# Shaping a minibinder against a CENP-V/GFA domain

Our target is a CENP-V/GFA domain-containing protein from Pseudomonadota, possibly one domain of a longer chain.

Target sequence: MLTGGCLCGKVRYRISAAPVGSTVCHCVDCRRASGAPFVGWISVPWSAFRLVAGATKARASSPGVERAFCADCGTPLTYRHAAFADEIDVATGTLDRPDDAPPDSHTWTSQKLAWVQLADGLPQYPHALPEP

Starting minibinder, 82 residues: GAAFLPFLLRLLDKPEVRYYFAKIIEAGSREEKIALAREMAKKFGLSEEDAESFLDYIDKYPEFVNKLARRVRRLILRRRRQ

Structure prediction before any mutation:
Amino acid sequence: MLTGGCLCGKVRYRISAAPVGSTVCHCVDCRRASGAPFVGWISVPWSAFRLVAGATKARASSPGVERAFCADCGTPLTYRHAAFADEIDVATGTLDRPDDAPPDSHTWTSQKLAWVQLADGLPQYPHALPEP
Amino acid sequence: GAAFLPFLLRLLDKPEVRYYFAKIIEAGSREEKIALAREMAKKFGLSEEDAESFLDYIDKYPEFVNKLARRVRRLILRRRRQ
Repeated sequence: MLTGGCLCGKVRYRISAAPVGSTVCHCVDCRRASGAPFVGWISVPWSAFRLVAGATKARASSPGVERAFCADCGTPLTYRHAAFADEIDVATGTLDRPDDAPPDSHTWTSQKLAWVQLADGLPQYPHALPEP
Repeated sequence: GAAFLPFLLRLLDKPEVRYYFAKIIEAGSREEKIALAREMAKKFGLSEEDAESFLDYIDKYPEFVNKLARRVRRLILRRRRQ
């Protein structure tokens, strides 16, 4: 069971299943959407994600995408794509205990900021995938 | 349009398709992507028109590619653990 919320505390969520994936994304879109140099994401089943307090707003950053954030303080919280509606991605930094959901990889390291040094020993994928 | 997407995503149930998607996403040139997409189309019953539409879609919508790639990686790595 994972829990989390926004900076101001008005949005609260619960996640009732183990993540099916966990990564740190270095892509330009994630960086621009958050204002952060990289973003941690966990992927969880949509059926396991529940808002339990507060309200979010969403933006469609491209066809099929919803990026949701706290309606009051603007904290980016989730990403969901309509073609993959069985899942929702939750920003790892908004978890109450983010160390309980460590990443298994780095993705889009071809777009990683040059001054970010990675020393965690995790697999690094220049784009989104391991080599076939 | 995107009418080809539901059919194409169902093909991810086939392990060989997952590797084609991975190769196509990671290929360094459009020429390599086209060759791979045509090979996949012949093998799995995708028309050349749908293969070209897929390539145009992934060029146009990087957020879709990001999510597709993460799904494909998960499927590939899960098979390796069995």

The site spans strands and loops of the target. It offers aromatic side chains at Y79, H81, F84 and W108, an acidic cluster at D86, E87 and D89, and a largely nonpolar stretch at A128, L129 and P130. The starting binder meets it mainly through helix 5, with help from helices 1 and 2.

Nothing here comes from an assay: a model predicts every structure and every effect on binding. Each mutant is made from the best design so far, the parent sequence, and compared with it.

## 1. A69V and L77F

Q: Would dropping A69V with L77F from the panel mean missing a better binder?

A: No, drop it; predicted binding declines sharply. In binder helix 5, A69 rests against target A128 and L129, while L77 only grazes target Y125. The mutant has no reliable bound arrangement. Both replacements add bulk, so crowding is plausible, but we cannot assign it to either.

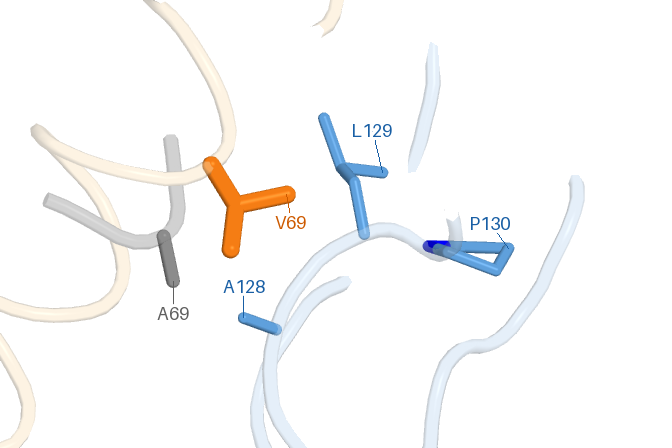
Binder A69V near target A128, L129 and P130, with the old side chain gray, the new one orange and target residues blue. Dashes in these pictures mark polar contacts in a single prediction; the discussion ignores those that don't recur across predictions.

## 2. A69K and V72R

Q: Assuming the A69K and V72R mutant were built, would it beat the parent sequence at binding?

A: Probably not; it is predicted to fall far short. Both helix 5 residues originally lean on target L129, and the mutant cannot be placed with confidence. Long, charged side chains probably make poor partners for that leucine.

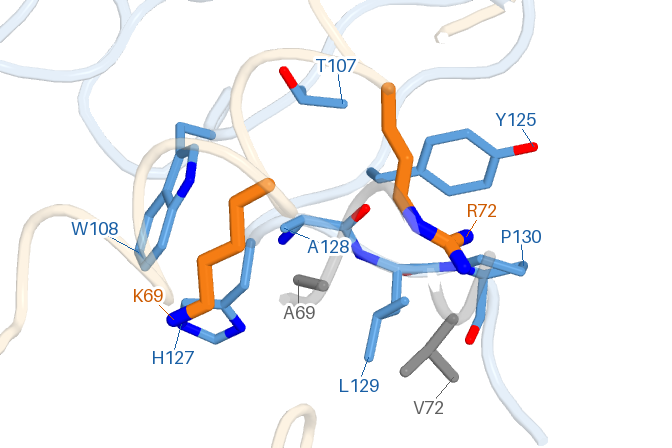
Binder A69K and V72R, overlaid on the parent's pose, near target W108, Y125, A128 and L129.

## 3. E63D

Q: Does E63D improve binding, or is it a liability?

A: It is a predicted liability. In helix 5, binder E63 forms a salt bridge with target R67 and hydrogen bonds with target S61 and S62, despite lying near the target's acidic D29. Aspartate keeps the S62 bond and touches target Y79, but loses the links to R67 and S61. One carbon shorter, it seems to keep the repulsion from D29 while giving up much of the compensation.

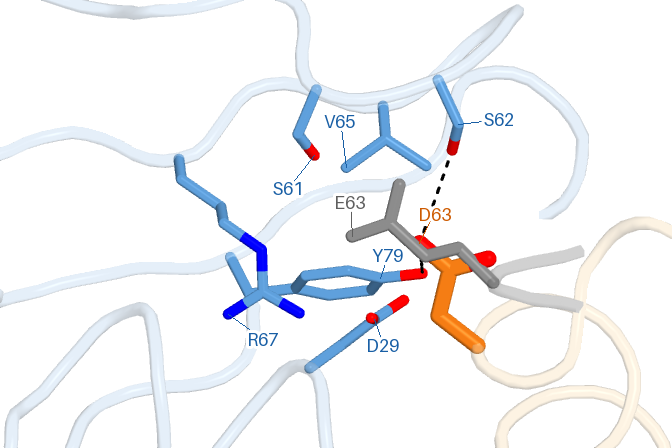
Binder E63D among target D29, S61, S62, R67 and Y79.

## 4. K67L and V72M

Q: Is the interaction likely to be reinforced by K67L and V72M?

A: No, it is expected to be undermined. In helix 5, binder K67 lies against target F84 and pairs with target E87 and D89, while V72 meets target L129. Leucine cannot form those salt bridges, which may explain the loss. However, the mutant's placement is uncertain, and the longer methionine could also contribute.

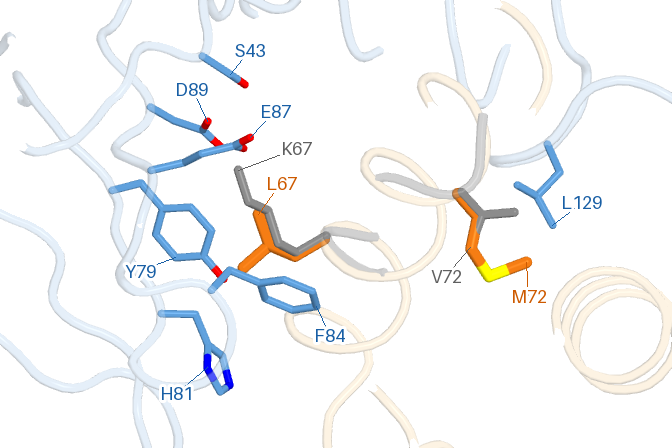
Binder K67L and V72M with target F84, E87, D89 and L129.

## 5. F21R

Q: How does F21R alter the interaction between binder and target?

A: The computed interaction is greatly diminished. Binder F21, in helix 2, has no consistent contact with the target, so contacts do not explain why the mutant lacks a convincing pose. Perhaps the phenylalanine supports the binder's own fold, a job that charged arginine would do poorly.

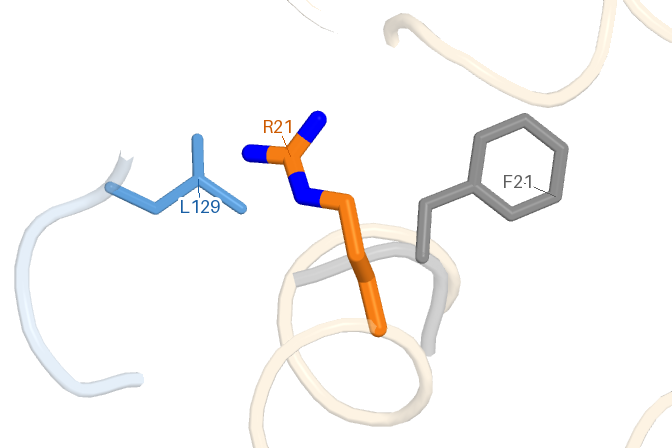
Binder F21R, overlaid on the parent's pose, with target L129.

## 6. K67R and R70Y

Q: If we leave out K67R with R70Y, do we miss a better binder?

A: No, leave it out; modelled binding falls steeply. Binder K67 and R70, both in helix 5, form salt bridges with target D89, and K67 also reaches target E87. No dependable pose emerges for the mutant. Tyrosine removes one positive charge and arginine reshapes the other, so either could upset the pairing with these acids.

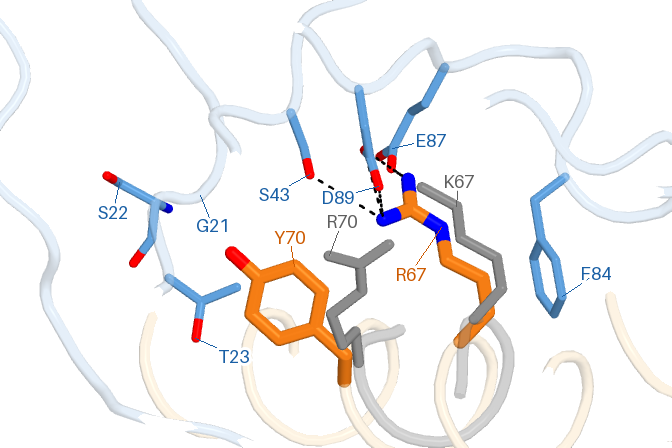
Binder K67R and R70Y near target G21, F84, E87 and D89.

## 7. I25K and F64L

Q: Would a mutant built with I25K and F64L bind better than the parent sequence?

A: Probably not; the prediction puts it far behind. Binder I25 in helix 2 touches target L129, and binder F64 in helix 5 nestles against target H81 and F84. The mutant's position is unresolved. Adding charge at one nonpolar contact and removing an aromatic ring from another could each be costly.

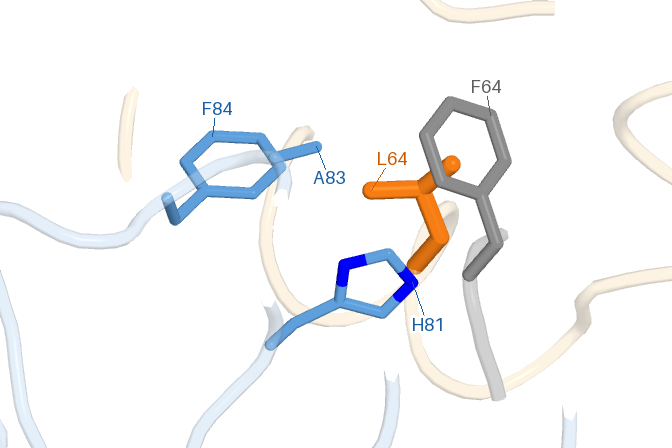
Binder F64L beside target H81, A83 and F84.

## 8. A22D and L68K

Q: Do A22D and L68K improve binding, or are they a liability?

A: Together they are a severe predicted liability. Binder A22 in helix 2 just brushes target L129 and P132, while L68 in helix 5 sits against target F84. The mutant finds no trustworthy fit. Both replacements bring charge to nonpolar surfaces, where shedding water is probably expensive.

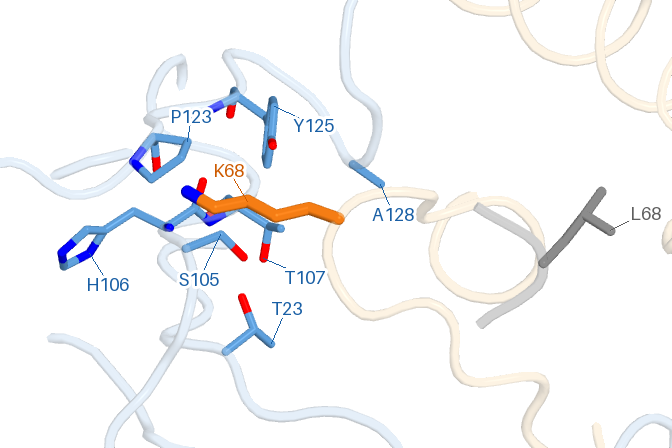
Binder L68K, overlaid on the parent's pose, with target S105, H106, T107 and Y125.

## 9. K67H and L68R

Q: Are K67H and L68R likely to reinforce the interaction?

A: No, they are predicted to undermine it badly. These helix 5 neighbours both contact target F84 in the parent sequence, but the mutant cannot be reliably positioned. Mostly neutral histidine is probably a weak partner for target E87 and D89, and arginine puts a charge where leucine offers a nonpolar surface.

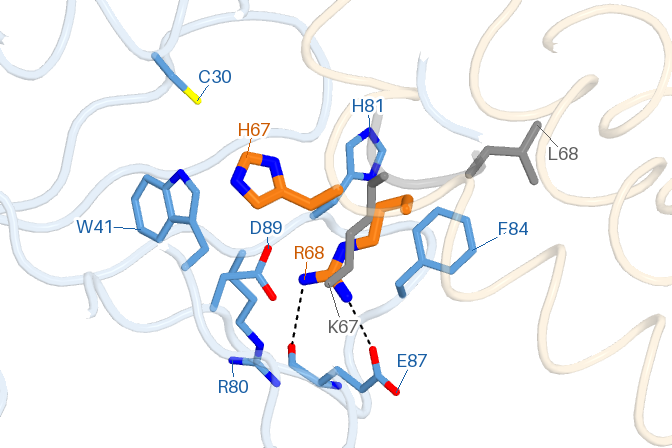
Binder K67H and L68R near target H81, F84, E87 and D89.

## 10. E63R and F64L

Q: What do E63R and F64L do to the interaction?

A: It is strongly diminished in the model, and the bound geometry becomes uncertain. In helix 5, reversing the charge of binder E63 would forfeit its salt bridge with target R67, while F64L removes the ring facing target H81 and F84. F64L has now appeared in two poor mutants, but never alone, so its role remains a suspicion.

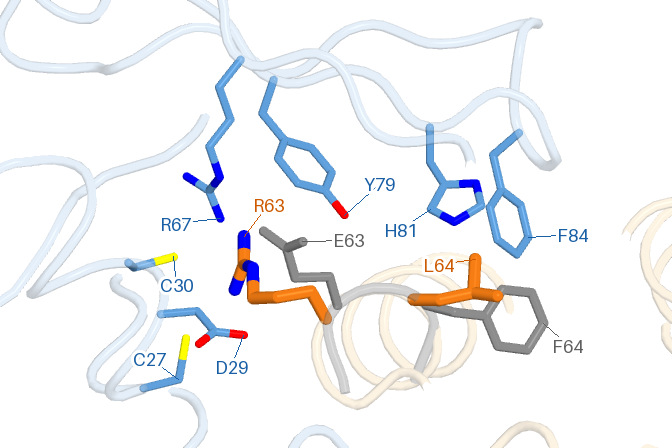
Binder E63R and F64L, overlaid on the parent's pose, near target D29, R67, H81 and F84.

## 11. E26T and A69Y

Q: Would setting aside E26T with A69Y cost us a better binder?

A: No, set it aside; predicted binding is far weaker. Binder E26 in helix 2 hydrogen bonds to target H127 and the backbone of target L129, close to where binder A69 sits. The mutant has no settled pose. Threonine may be too short for those bonds, and tyrosine too large for the alanine's space.

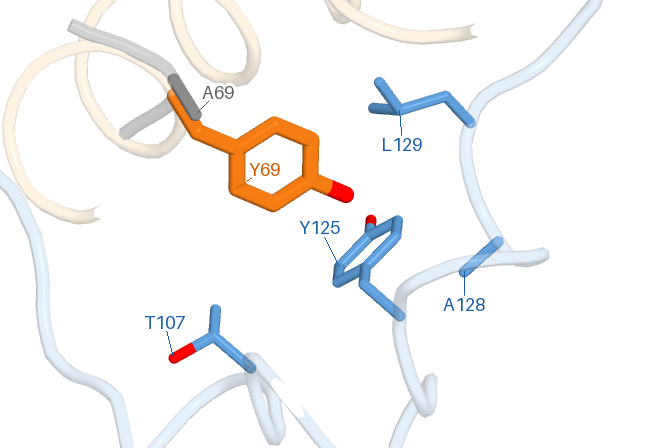
Binder A69Y near target T107, Y125, A128 and L129.

## 12. E63M

Q: Assuming the E63M mutant were built, would it beat the parent sequence at binding?

A: Most likely, yes; it is predicted to bind better. Position 63 in binder helix 5 gives up its polar links to target S61, S62 and R67, and methionine settles against target C30, W41 and Y79. A flexible, nonpolar side chain plausibly suits those residues, and it avoids the repulsion from target D29 that both glutamate and aspartate face.

The binder also shifts. Its Y57 gains a hydrogen bond to target H81, and its P62 meets target C27 and forms a backbone hydrogen bond with target W108. Some contacts go, including the salt bridge from binder R70 to target D89. E63M is carried forward into the parent sequence.

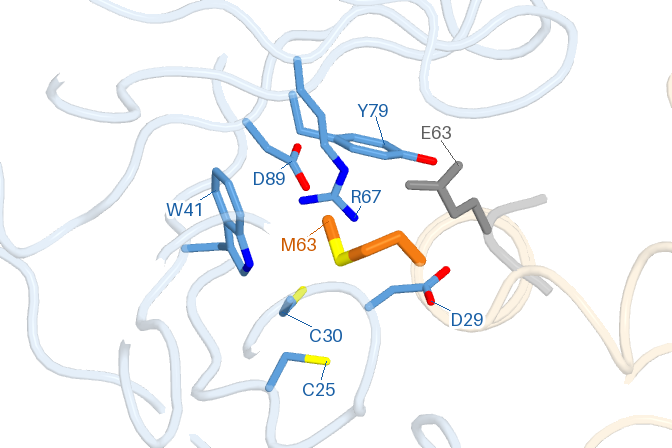
Binder E63M among target D29, C30, W41, R67 and Y79.

## 13. R18Q and R70N

Q: Do R18Q and R70N improve binding, or are they a liability?

A: They improve predicted binding. Binder R18 in helix 2 only skims target E131, and glutamine makes no lasting contact. In the shifted pose, binder R70 touches target G21 and L129 and pairs with target D104; asparagine keeps only L129. Meanwhile, binder R73 gains contact with L129, and binder R80 hydrogen bonds to the backbone of target P132. These gains may outweigh the lost salt bridge, though neither replacement can take the credit alone. Both join the parent sequence.

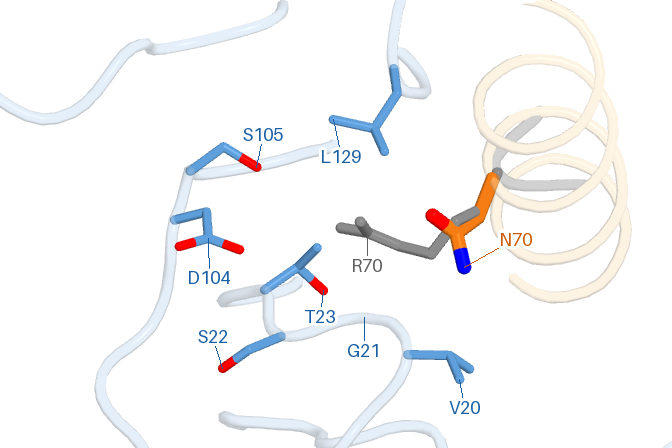
Binder R70N near target G21, D104 and L129.

## 14. P62V and A69K

Q: Is the interaction likely to be reinforced by P62V and A69K?

A: No, it is expected to be severely undermined. Binder P62, at the start of helix 5, fits against target C27 and W108, and binder A69 still touches target L129. The mutant yields no credible pose. Valine lacks the proline ring that may shape this end of the helix, and lysine again brings bulk and charge to a nonpolar contact.

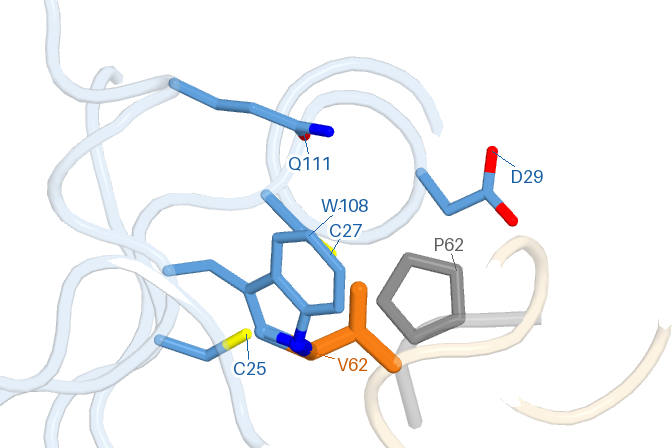
Binder P62V near target C27, D29, W108 and Q111.

## 15. A69I

Q: How does A69I alter the interaction?

A: The predicted interaction is greatly diminished. Isoleucine keeps this helix 5 position's contact with target L129 and adds target A128, while binder R80 loses its bond to target P132. Those contacts hardly explain so large a decline. Since mutants carrying valine, lysine or tyrosine here also fare badly, we can infer that a small side chain lets the helix sit close to the target.

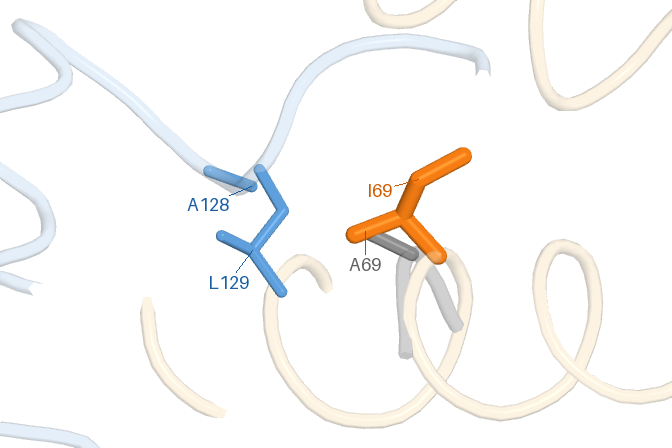
Binder A69I beside target A128 and L129.

## 16. R71A

Q: Would dropping R71A from the panel mean missing a better binder?

A: No, drop it; computed binding declines sharply. Binder R71 in helix 5 lies along target F84 and forms salt bridges with target D86 and E87. Alanine loses both bridges and scarcely reaches F84. New contacts elsewhere, such as a hydrogen bond from binder N66 to target T107, apparently cannot make up for arginine's length and charge.

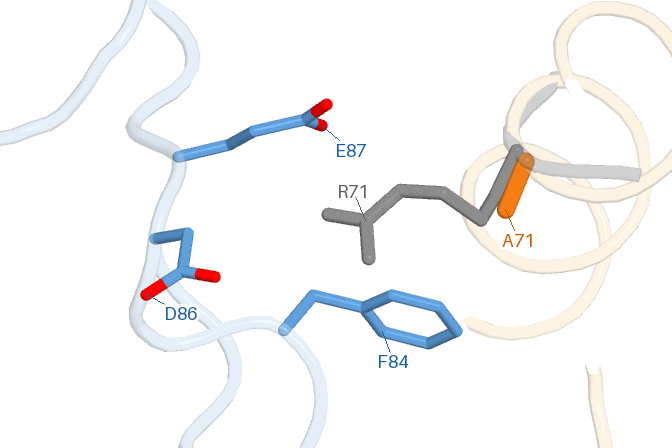
Binder R71A with target F84, D86 and E87.

## 17. L9V and E26S

Q: If the L9V and E26S mutant were built, would it bind better than the parent sequence?

A: Most likely, yes; the prediction puts it ahead. In helix 1, binder L9 touches target A83, whereas valine meets both A83 and F84. In helix 2, binder E26 now lies against target P130 and near the target's acidic E131, whereas serine makes no regular contact. Binder A2 and P6 gain contacts with target P63 and A83 respectively, though binder R80 loses its bond to target P132. Closer seating of helix 1 and relief of charge repulsion are both plausible causes. Both replacements are kept.

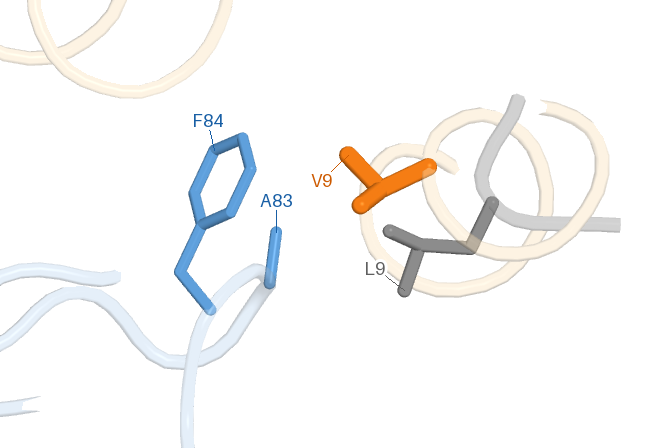
Binder L9V beside target A83 and F84.

## The resulting design and what the target wants

The best design overall carries L9V, R18Q, E26S, E63M and R70N. It is predicted to bind far better than the starting design, with a confidently modelled interface.

Final sequence: GAAFLPFLVRLLDKPEVQYYFAKIISAGSREEKIALAREMAKKFGLSEEDAESFLDYIDKYPMFVNKLANRVRRLILRRRRQ

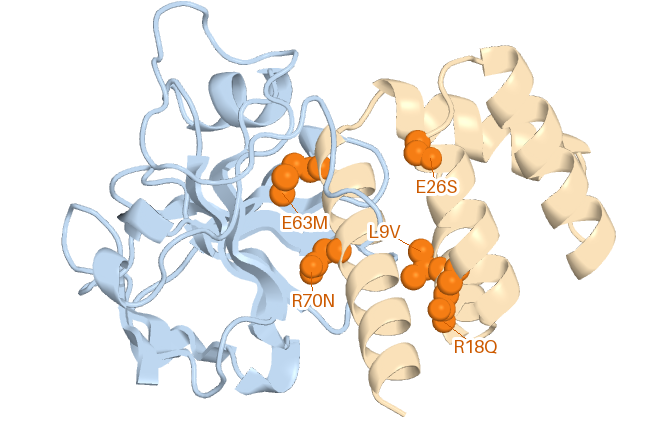
The whole final complex, with the target pale blue, the binder pale orange and side chains that differ from the start as orange spheres.

The predictions favor an interface carried by binder helix 5. The clearest evidence comes from single replacements: nonpolar methionine at 63 against target C30, W41 and Y79, small alanine at 69 against target L129, and long, positive arginine at 71 beside target D86 and E87.

Paired replacements suggest, less firmly, keeping binder P62 against target C27 and W108, aromatic F64 and nonpolar L68 around target F84, and K67 for target E87 and D89. They also favor valine at binder position 9 and neutral polar side chains at 18, 26 and 70.

On the binder, the predictions argue against bulk at 69, charge at 63, new charges facing target F84 or L129, and loss of the positive side chains at 67 and 71. They also favor keeping phenylalanine over arginine at 21, even though it makes no regular contact with the target.